Designing a minibinder against an Arthrobacter protein

The target is a DNA primase/nucleoside triphosphatase C-terminal domain-containing protein from Arthrobacter sp. ISL-30.

Target sequence: MSQSRFRKFLADCIEKDGDPSVGLTPDELYGVYTSWCLIQRLEPESAKAFWAGMRANGIGPHQVNHRIVCPTLRMRGPAAADYILASQPDLI

Starting binder sequence: MSLRKVKERVKKFKDGEDISIEIAGSSPYLRQLGVANIFLSVPKEKEKEAKSLIDEIVKIAKEYGFKVELEKIPNDNPKLAFYEFELIPER

Modelled complex:
């Protein structure tokens, strides 16, 4: 079932931080998941399936300080590094 | 895919309101898969007024070549309504 994949993704790539200023945007969270899938040689789930899987793990978008984020989460690990590098804007 | 026009339209919706928008799908991998979502949060007391904004977001997404599946999604703040726009590329 896809739930074990999502739990492994979260264990590998996501770290909880109780700081209320910490959170990942939906773009960041789903983006890291796709980078993780690349490393794992897996095809990413659809957006609908991914967000359903995140909700099953108690993760979802919330409005915090006029932003929509998944609160108290930080990215970590090699998939996070790949996401950050792939998502950097070109400086020139 | 760039939905900057959507963000601009949300900014022009009533001044000082607690309306927030986030667009998922800016990473290269998500763009290659054709994955795009818009998340919109509006105060519940403004939901009727936000109907025109929601309809306009759908119109803009369709102009960019997407079919839109709109769903009101759960959230833990009882004062807010949350919407997810799933953008599906059309051929």
């Amino acid at each position: 079932m896809s739930q074990s994949r999502f739990r492994k993704f979260l264990a590998d790539c996501i770290e909880k931080d109780g700081d209320p200023s910490v959170g990942l945007t939906p773009d960041e969270l789903y983006g890291v998941y796709t980078s993780w899938c690349l490393i794992q040689r897996l095809e990413p789930e659809s957006a609908k399936a991914f967000w359903a899987g995140m909700r099953a793990n108690g993760i979802g978008p919330h409005q915090v300080n006029h932003r929509i984020v998944c609160p108290t989460l930080r990215m970590r690990g090699p998939a996070a590094a790949d996401y950050i590098l792939a998502s950097q804007p070109d400086l020139i | 895919m760039s939905l900057r026009k959507v963000k601009e339209r949300v900014k022009k919706f009533k001044d000082g309101e607690d309306i927030s928008i986030e667009i998922a799908g800016s990473s290269p991998y998500l763009r290659q898969l054709g994955v795009a979502n818009i998340f919109l949060s509006v105060p519940k007391e403004k939901e009727k007024e936000a109907k025109s904004l929601i309809d306009e977001i759908v119109k803009i997404a369709k102009e960019y070549g997407f079919k839109v599946e709109l769903e009101k999604i759960p959230n833990d703040n009882p004062k807010l309504a949350f919407y997810e726009f799933e953008l599906i590329p059309e051929r």

Every structure and binding effect here is a computer prediction, presumably a reasonable guess, and none has been measured.

We begin with E22Y, on the binder's first strand, where Glu22 rests against the target's Pro26 and Ile68. The modelled interaction gets much weaker. No reliable bound arrangement emerges, perhaps because the ring is too bulky here, and the starting design remains the parent sequence.

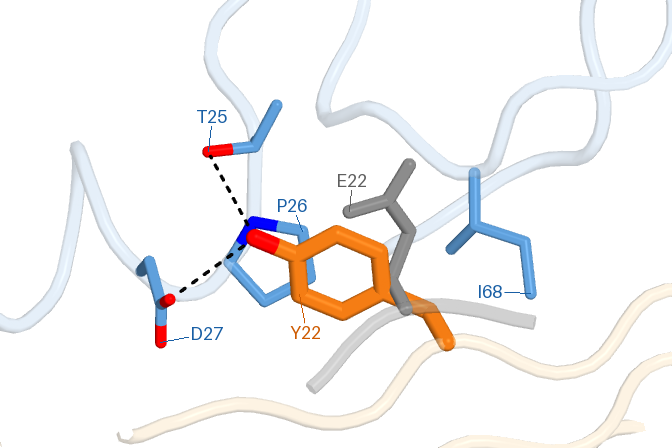
E22Y near target Pro26 and Ile68, with the old side chain gray, the new one orange and target residues blue. Only one of the repeated predictions is pictured each time, with dashes for its possible hydrogen bonds; the text follows the consensus of the predictions, so the two can differ.

D18L replaces a loop aspartate that hydrogen-bonds to the target's His66. Predicted binding hardly changes. Leucine finds no lasting partner, so that bond seems dispensable, and the edit is not kept.

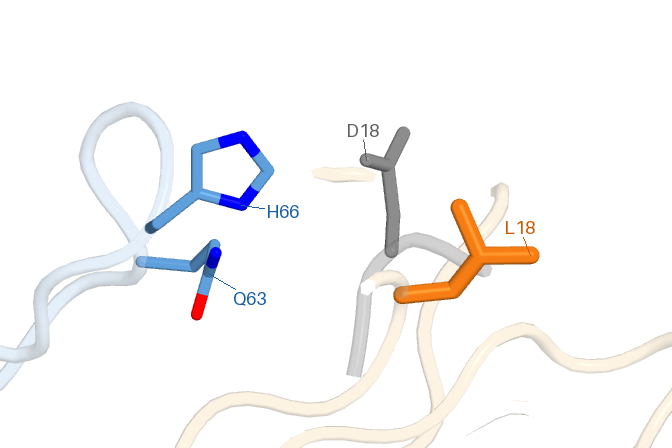
D18L beside target Gln63 and His66.

On the second strand, N37D alters an asparagine that only grazes the target's Ala47. In silico, it ties with the parent sequence. Aspartate hydrogen-bonds to target Trp51, but to no evident benefit, so Asn37 stays.

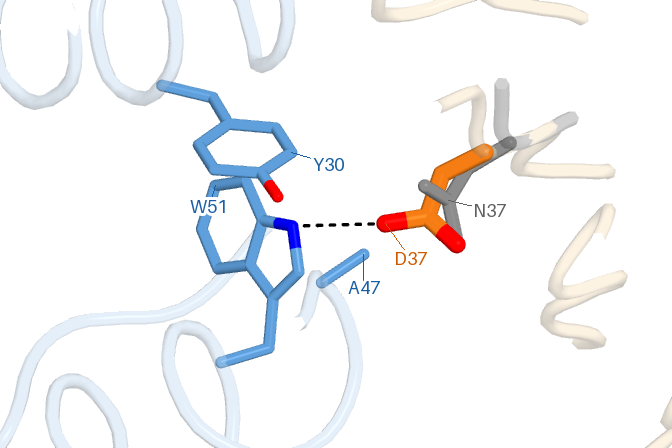
N37D with target Tyr30, Ala47 and Trp51.

The next trial combines S27E, L30S and F39R. The binder's loop residue Ser27 skims the target, its helical Leu30 touches target Tyr30 and Thr34, and its strand residue Phe39 sits among target Pro26, Trp51, Pro61 and Ile68. The trio is predicted to diminish binding sharply. The model cannot place this binder with confidence. A charge in that hydrophobic patch is a plausible culprit, though any of the edits could contribute.

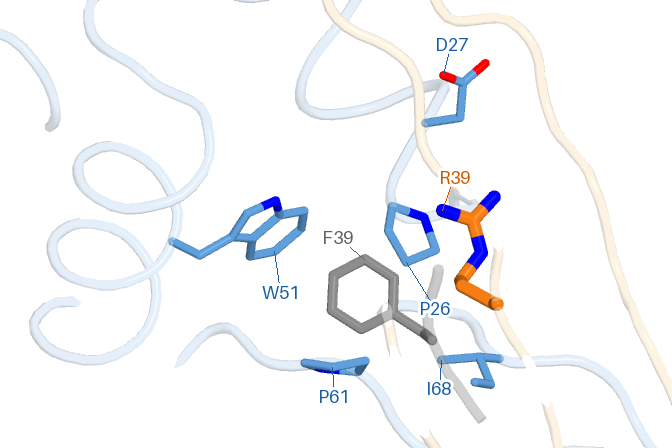
F39R among target Pro26, Trp51, Pro61 and Ile68.

A24V enlarges a first-strand alanine lying against the target's Pro26 and Asp27. The modelled interaction gets stronger. Valine keeps both contacts and reaches target Tyr30, while binder Asn37 gains a hydrogen bond to target Trp51. A branched side chain suits a strand and probably fills the space better. This becomes the parent sequence.

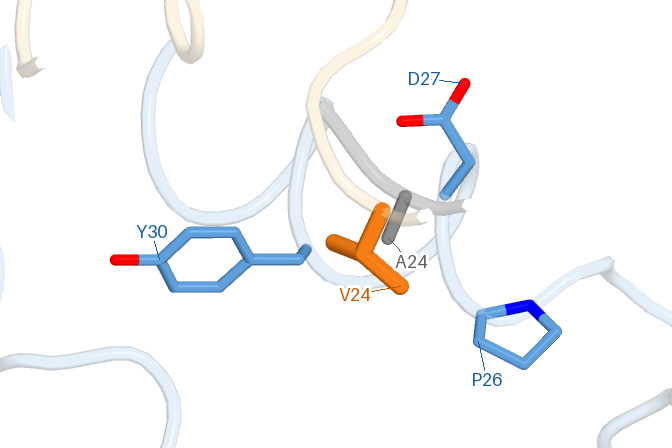
A24V with target Pro26, Asp27 and Tyr30.

Now take Y29A with E86K. The binder's helical Tyr29 touches target Ser35, Leu38 and Ala86 and hydrogen-bonds to target Asp82, while Glu86, on its fourth strand, lies against target Lys48 and bonds to that residue's backbone. The pair underperforms badly in silico. No dependable complex forms. Losing the ring and setting lysine beside lysine could each hurt, and we keep neither edit.

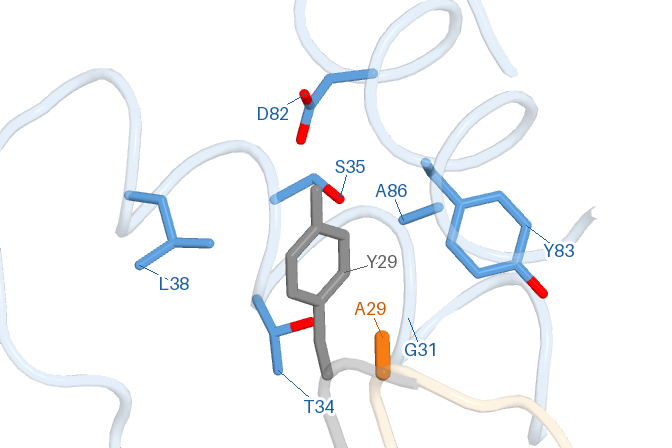
Y29A near target Ser35, Leu38, Asp82 and Ala86.

F82M changes a fourth-strand phenylalanine that contacts the target's Pro61, His62, Gln63 and Ile68. This edit is predicted to diminish binding. Methionine holds only Pro61 and His62, and its narrower coverage may explain the loss in this parent sequence, which we retain.

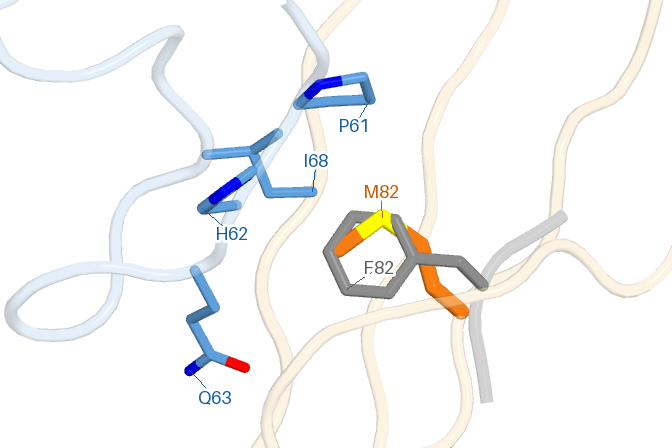
F82M with target Pro61, His62, Gln63 and Ile68.

S27D and E86D come together, at the binder's lightly touching Ser27 and at its Glu86, the partner of target Lys48. The modelled interaction stays about level. The loop aspartate remains peripheral, and Asp86 still touches Lys48 without the backbone bond. Both seem tolerated, but the parent sequence stands.

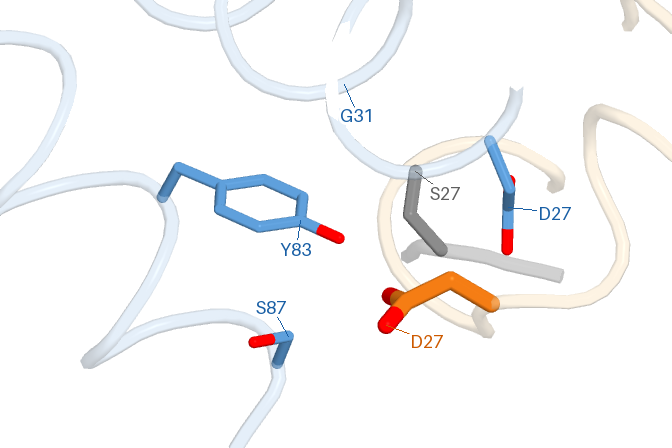
S27D near target Asp27, Gly31, Tyr83 and Ser87.

Next come S26E, Y29R and F82M. The binder's loop residue Ser26 bonds to target Asp27 through backbone and side chain, Tyr29 bonds to target Asp82, and Phe82 covers the patch around target Pro61. Predicted binding is essentially unchanged. Glu26 keeps only the backbone bond, Met82 again covers less, and Arg29 forms a salt bridge with target Asp82. Gains and losses may cancel, and the set is not adopted.

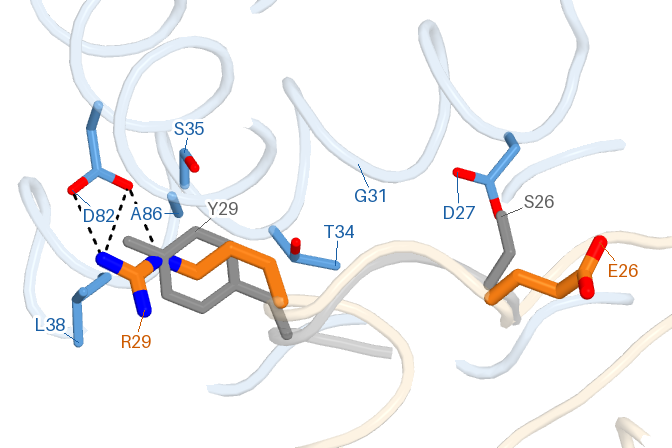
Y29R and S26E with target Asp27, Leu38, Asp82 and Ala86.

Another trial joins Y29R to L30N and E86D, changing the binder's contacts with target Asp82, with Tyr30 and Thr34, and with Lys48, respectively. This combination outperforms the parent sequence in silico and replaces it. Arg29 bridges to target Asp82 and leans on Leu38, Asn30 has no steady partner, and Asp86 stays against Lys48. The charge pair is an attractive explanation, though no trial isolates it.

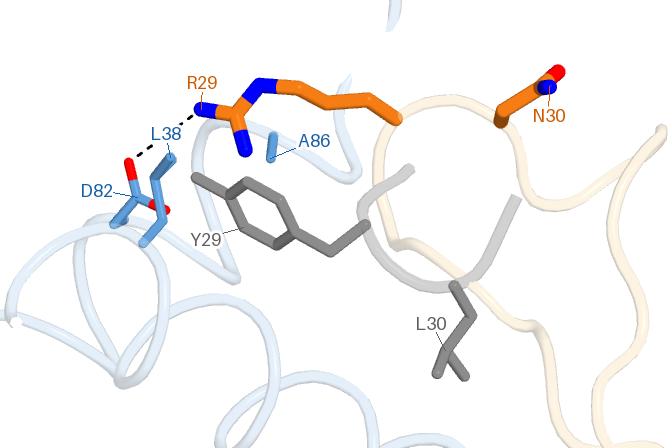
Y29R and L30N near target Leu38, Asp82 and Ala86, with the old binder laid onto the new pose.

S20I, E22I and F39Y all fall on the binder's sheet. Ser20 hydrogen-bonds to target Gln63 and the backbone of His66, Glu22 to the backbone of target Asp27, and Phe39 occupies the hydrophobic patch. The modelled interaction gets far weaker, so we discard them. The isoleucines touch the target but lose those bonds, and Tyr39 bonds to Trp51 while leaving Pro26, Pro61 and Ile68. Salt bridges to target Lys48 and Arg55 also vanish. Greasier side chains apparently cannot make up for all this.

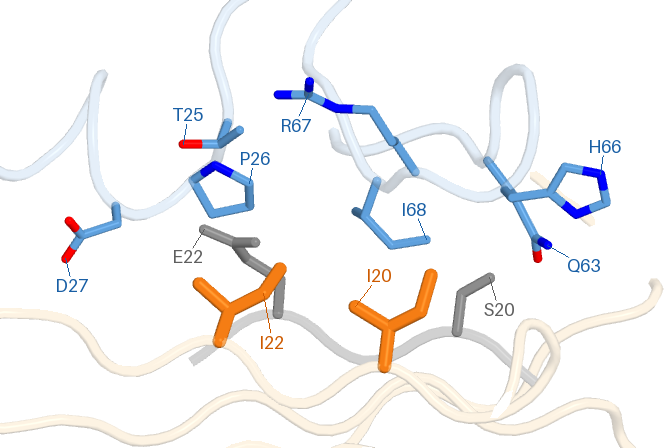
E22I and S20I with target Pro26, Asp27, Gln63, His66 and Ile68.

With R29Q and F82W, we alter the binder's salt bridge to target Asp82 and its ring beside target Pro61. The result underperforms in silico and is set aside. Tryptophan keeps all four of phenylalanine's partners, whereas glutamine only brushes the target. That points toward the lost charge pair, although the bigger ring may also cost something.

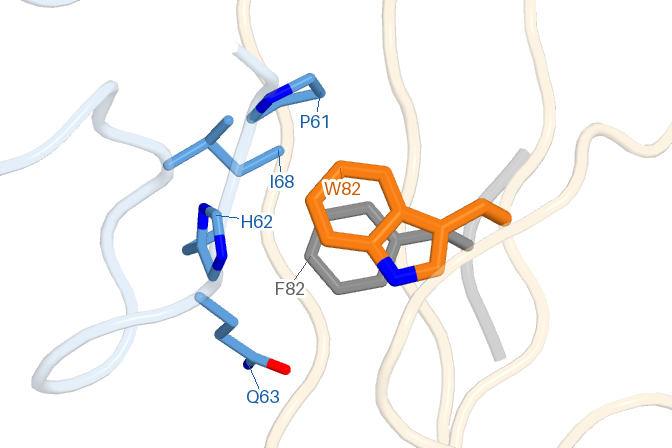
F82W with target Pro61, His62, Gln63 and Ile68.

V35Y, at a binder loop valine with no steady contact, is paired with F82M, again replacing the ring beside target Pro61. Together they are predicted to boost binding, and both enter the parent sequence. Tyr35 has no steady partner either, and Met82 touches just Pro61 and His62. Elsewhere, binder Ser26 and Ser41 gain hydrogen bonds to target Asp27 and Gln63. Since F82M alone hurt earlier, context seems to matter, and the edited residues' own contacts do not explain the gain.

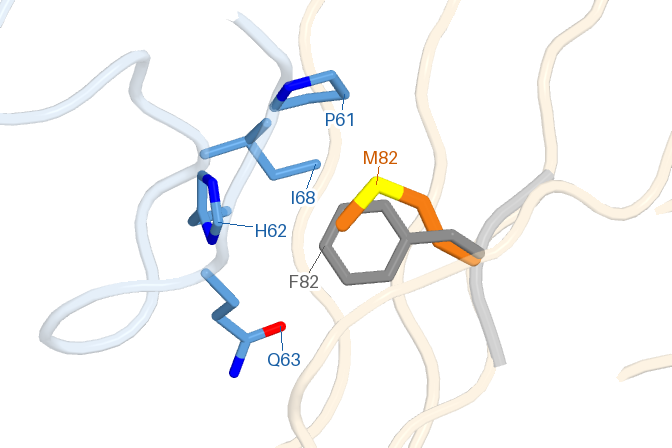
F82M beside target Pro61, His62, Gln63 and Ile68.

R29W, N30E and Q32W share a binder helix. Arg29 bridges to target Asp82, Asn30 grazes target Tyr30 and Thr34, and Gln32 has no regular partner. In silico, this variant underperforms by a wide margin and is dropped. Trp29 keeps only target Leu38, and Trp32 finds nothing. Glu30 adds contacts but approaches the target's Asp27, so repulsion may compound the loss of the salt bridge.

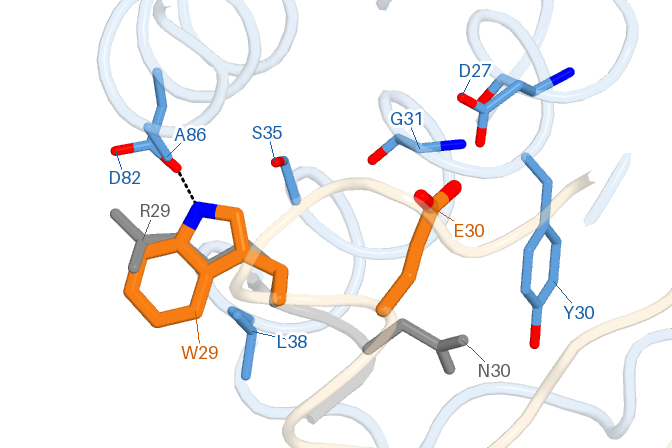
R29W and N30E with target Asp27, Tyr30, Leu38 and Asp82.

Consider G25A, R29A and A36D. The binder's loop residue Gly25 makes a backbone bond to target Asp27, Arg29 holds target Asp82, and Ala36, on the second strand, touches target Tyr30. The modelled interaction gets much weaker, and we keep the parent sequence. Ala25 preserves its bond, but neighbouring Ser26 loses its backbone bond. Ala29 loses hold of the target, and Asp36 brings charge against Tyr30 and Ala47. Each could share the blame.

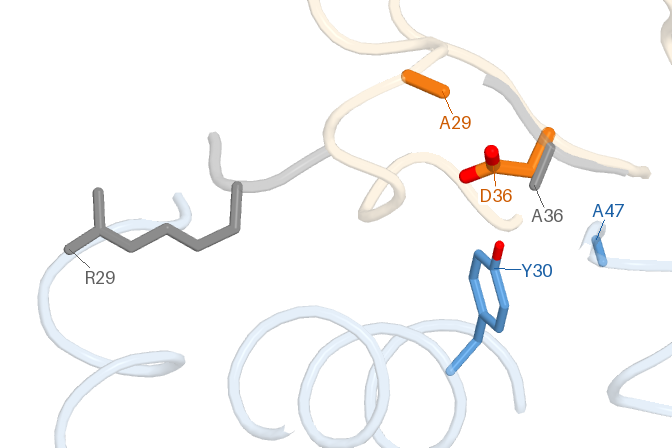
R29A and A36D, with target Tyr30 and Ala47 drawn and the old binder laid onto the new pose.

A36D returns with I73L, so we replace the alanine against target Tyr30 and a loop isoleucine that just reaches target Pro61. The pair is predicted to diminish binding and is not kept. Leu73 remains marginal, while Asp36 loses Tyr30. A small nonpolar residue probably suits that ring better.

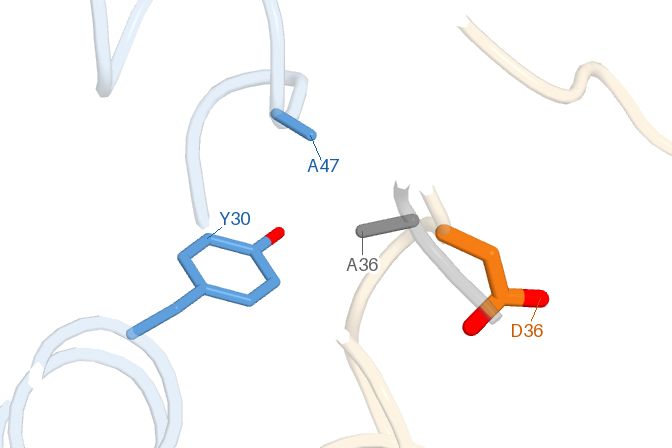
A36D near target Tyr30 and Ala47.

M1S, I23V and S27N change the binder's unengaged first residue, a strand isoleucine grazing target Asp27, and the loop serine against target Tyr83. The modelled interaction gets stronger, and all three are carried forward. Ser1 and Val23 add no contacts. Asn27, however, hydrogen-bonds to target Ser35 and the backbone of Gly31, and nestles against Thr34 and Tyr83. Its amide is the likeliest source of the gain, though it is not tested alone.

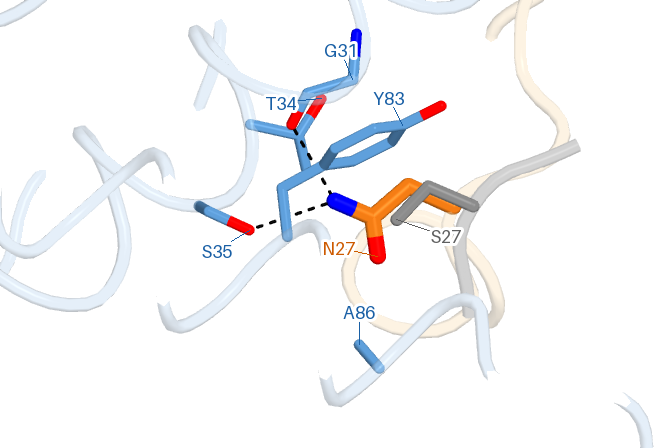
S27N with target Gly31, Thr34, Ser35 and Tyr83.

That gives us the best design overall, which far outperforms the start in silico. It carries M1S, I23V, A24V, S27N, Y29R, L30N, V35Y, F82M and E86D.

Final binder sequence: SSLRKVKERVKKFKDGEDISIEVVGSNPRNRQLGYANIFLSVPKEKEKEAKSLIDEIVKIAKEYGFKVELEKIPNDNPKLAMYEFDLIPER

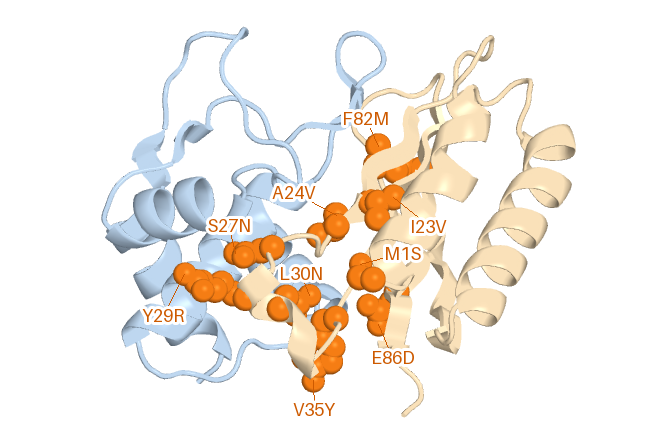
The final complex, with the target pale blue, the binder pale orange and side chains that differ from the start as orange spheres.

So what does this target want? The predictions favor a hydrophobic centre, with binder Val24 against target Pro26 and Tyr30, Phe39 among Pro26, Trp51, Pro61 and Ile68, and a small Ala36. At binder position 82, phenylalanine or methionine can serve, depending on context.

Around that centre, they favor matched polar groups: binder Ser20 for target Gln63 and His66, Glu22 and the Gly25–Ser26 loop for target Asp27, and Asn27 for target Gly31 and Ser35. They also favor binder Arg29 facing target Asp82, and acids at binder positions 69, 84 and 86 facing target Lys48 and Arg55.

They disfavor tyrosine at binder position 22 and, on evidence from combined edits only, greasy replacements at 20 and 22, arginine or tyrosine at 39, acids at 30 or 36, lysine at 86, and any residue at 29 that cannot bond to the target's Asp82.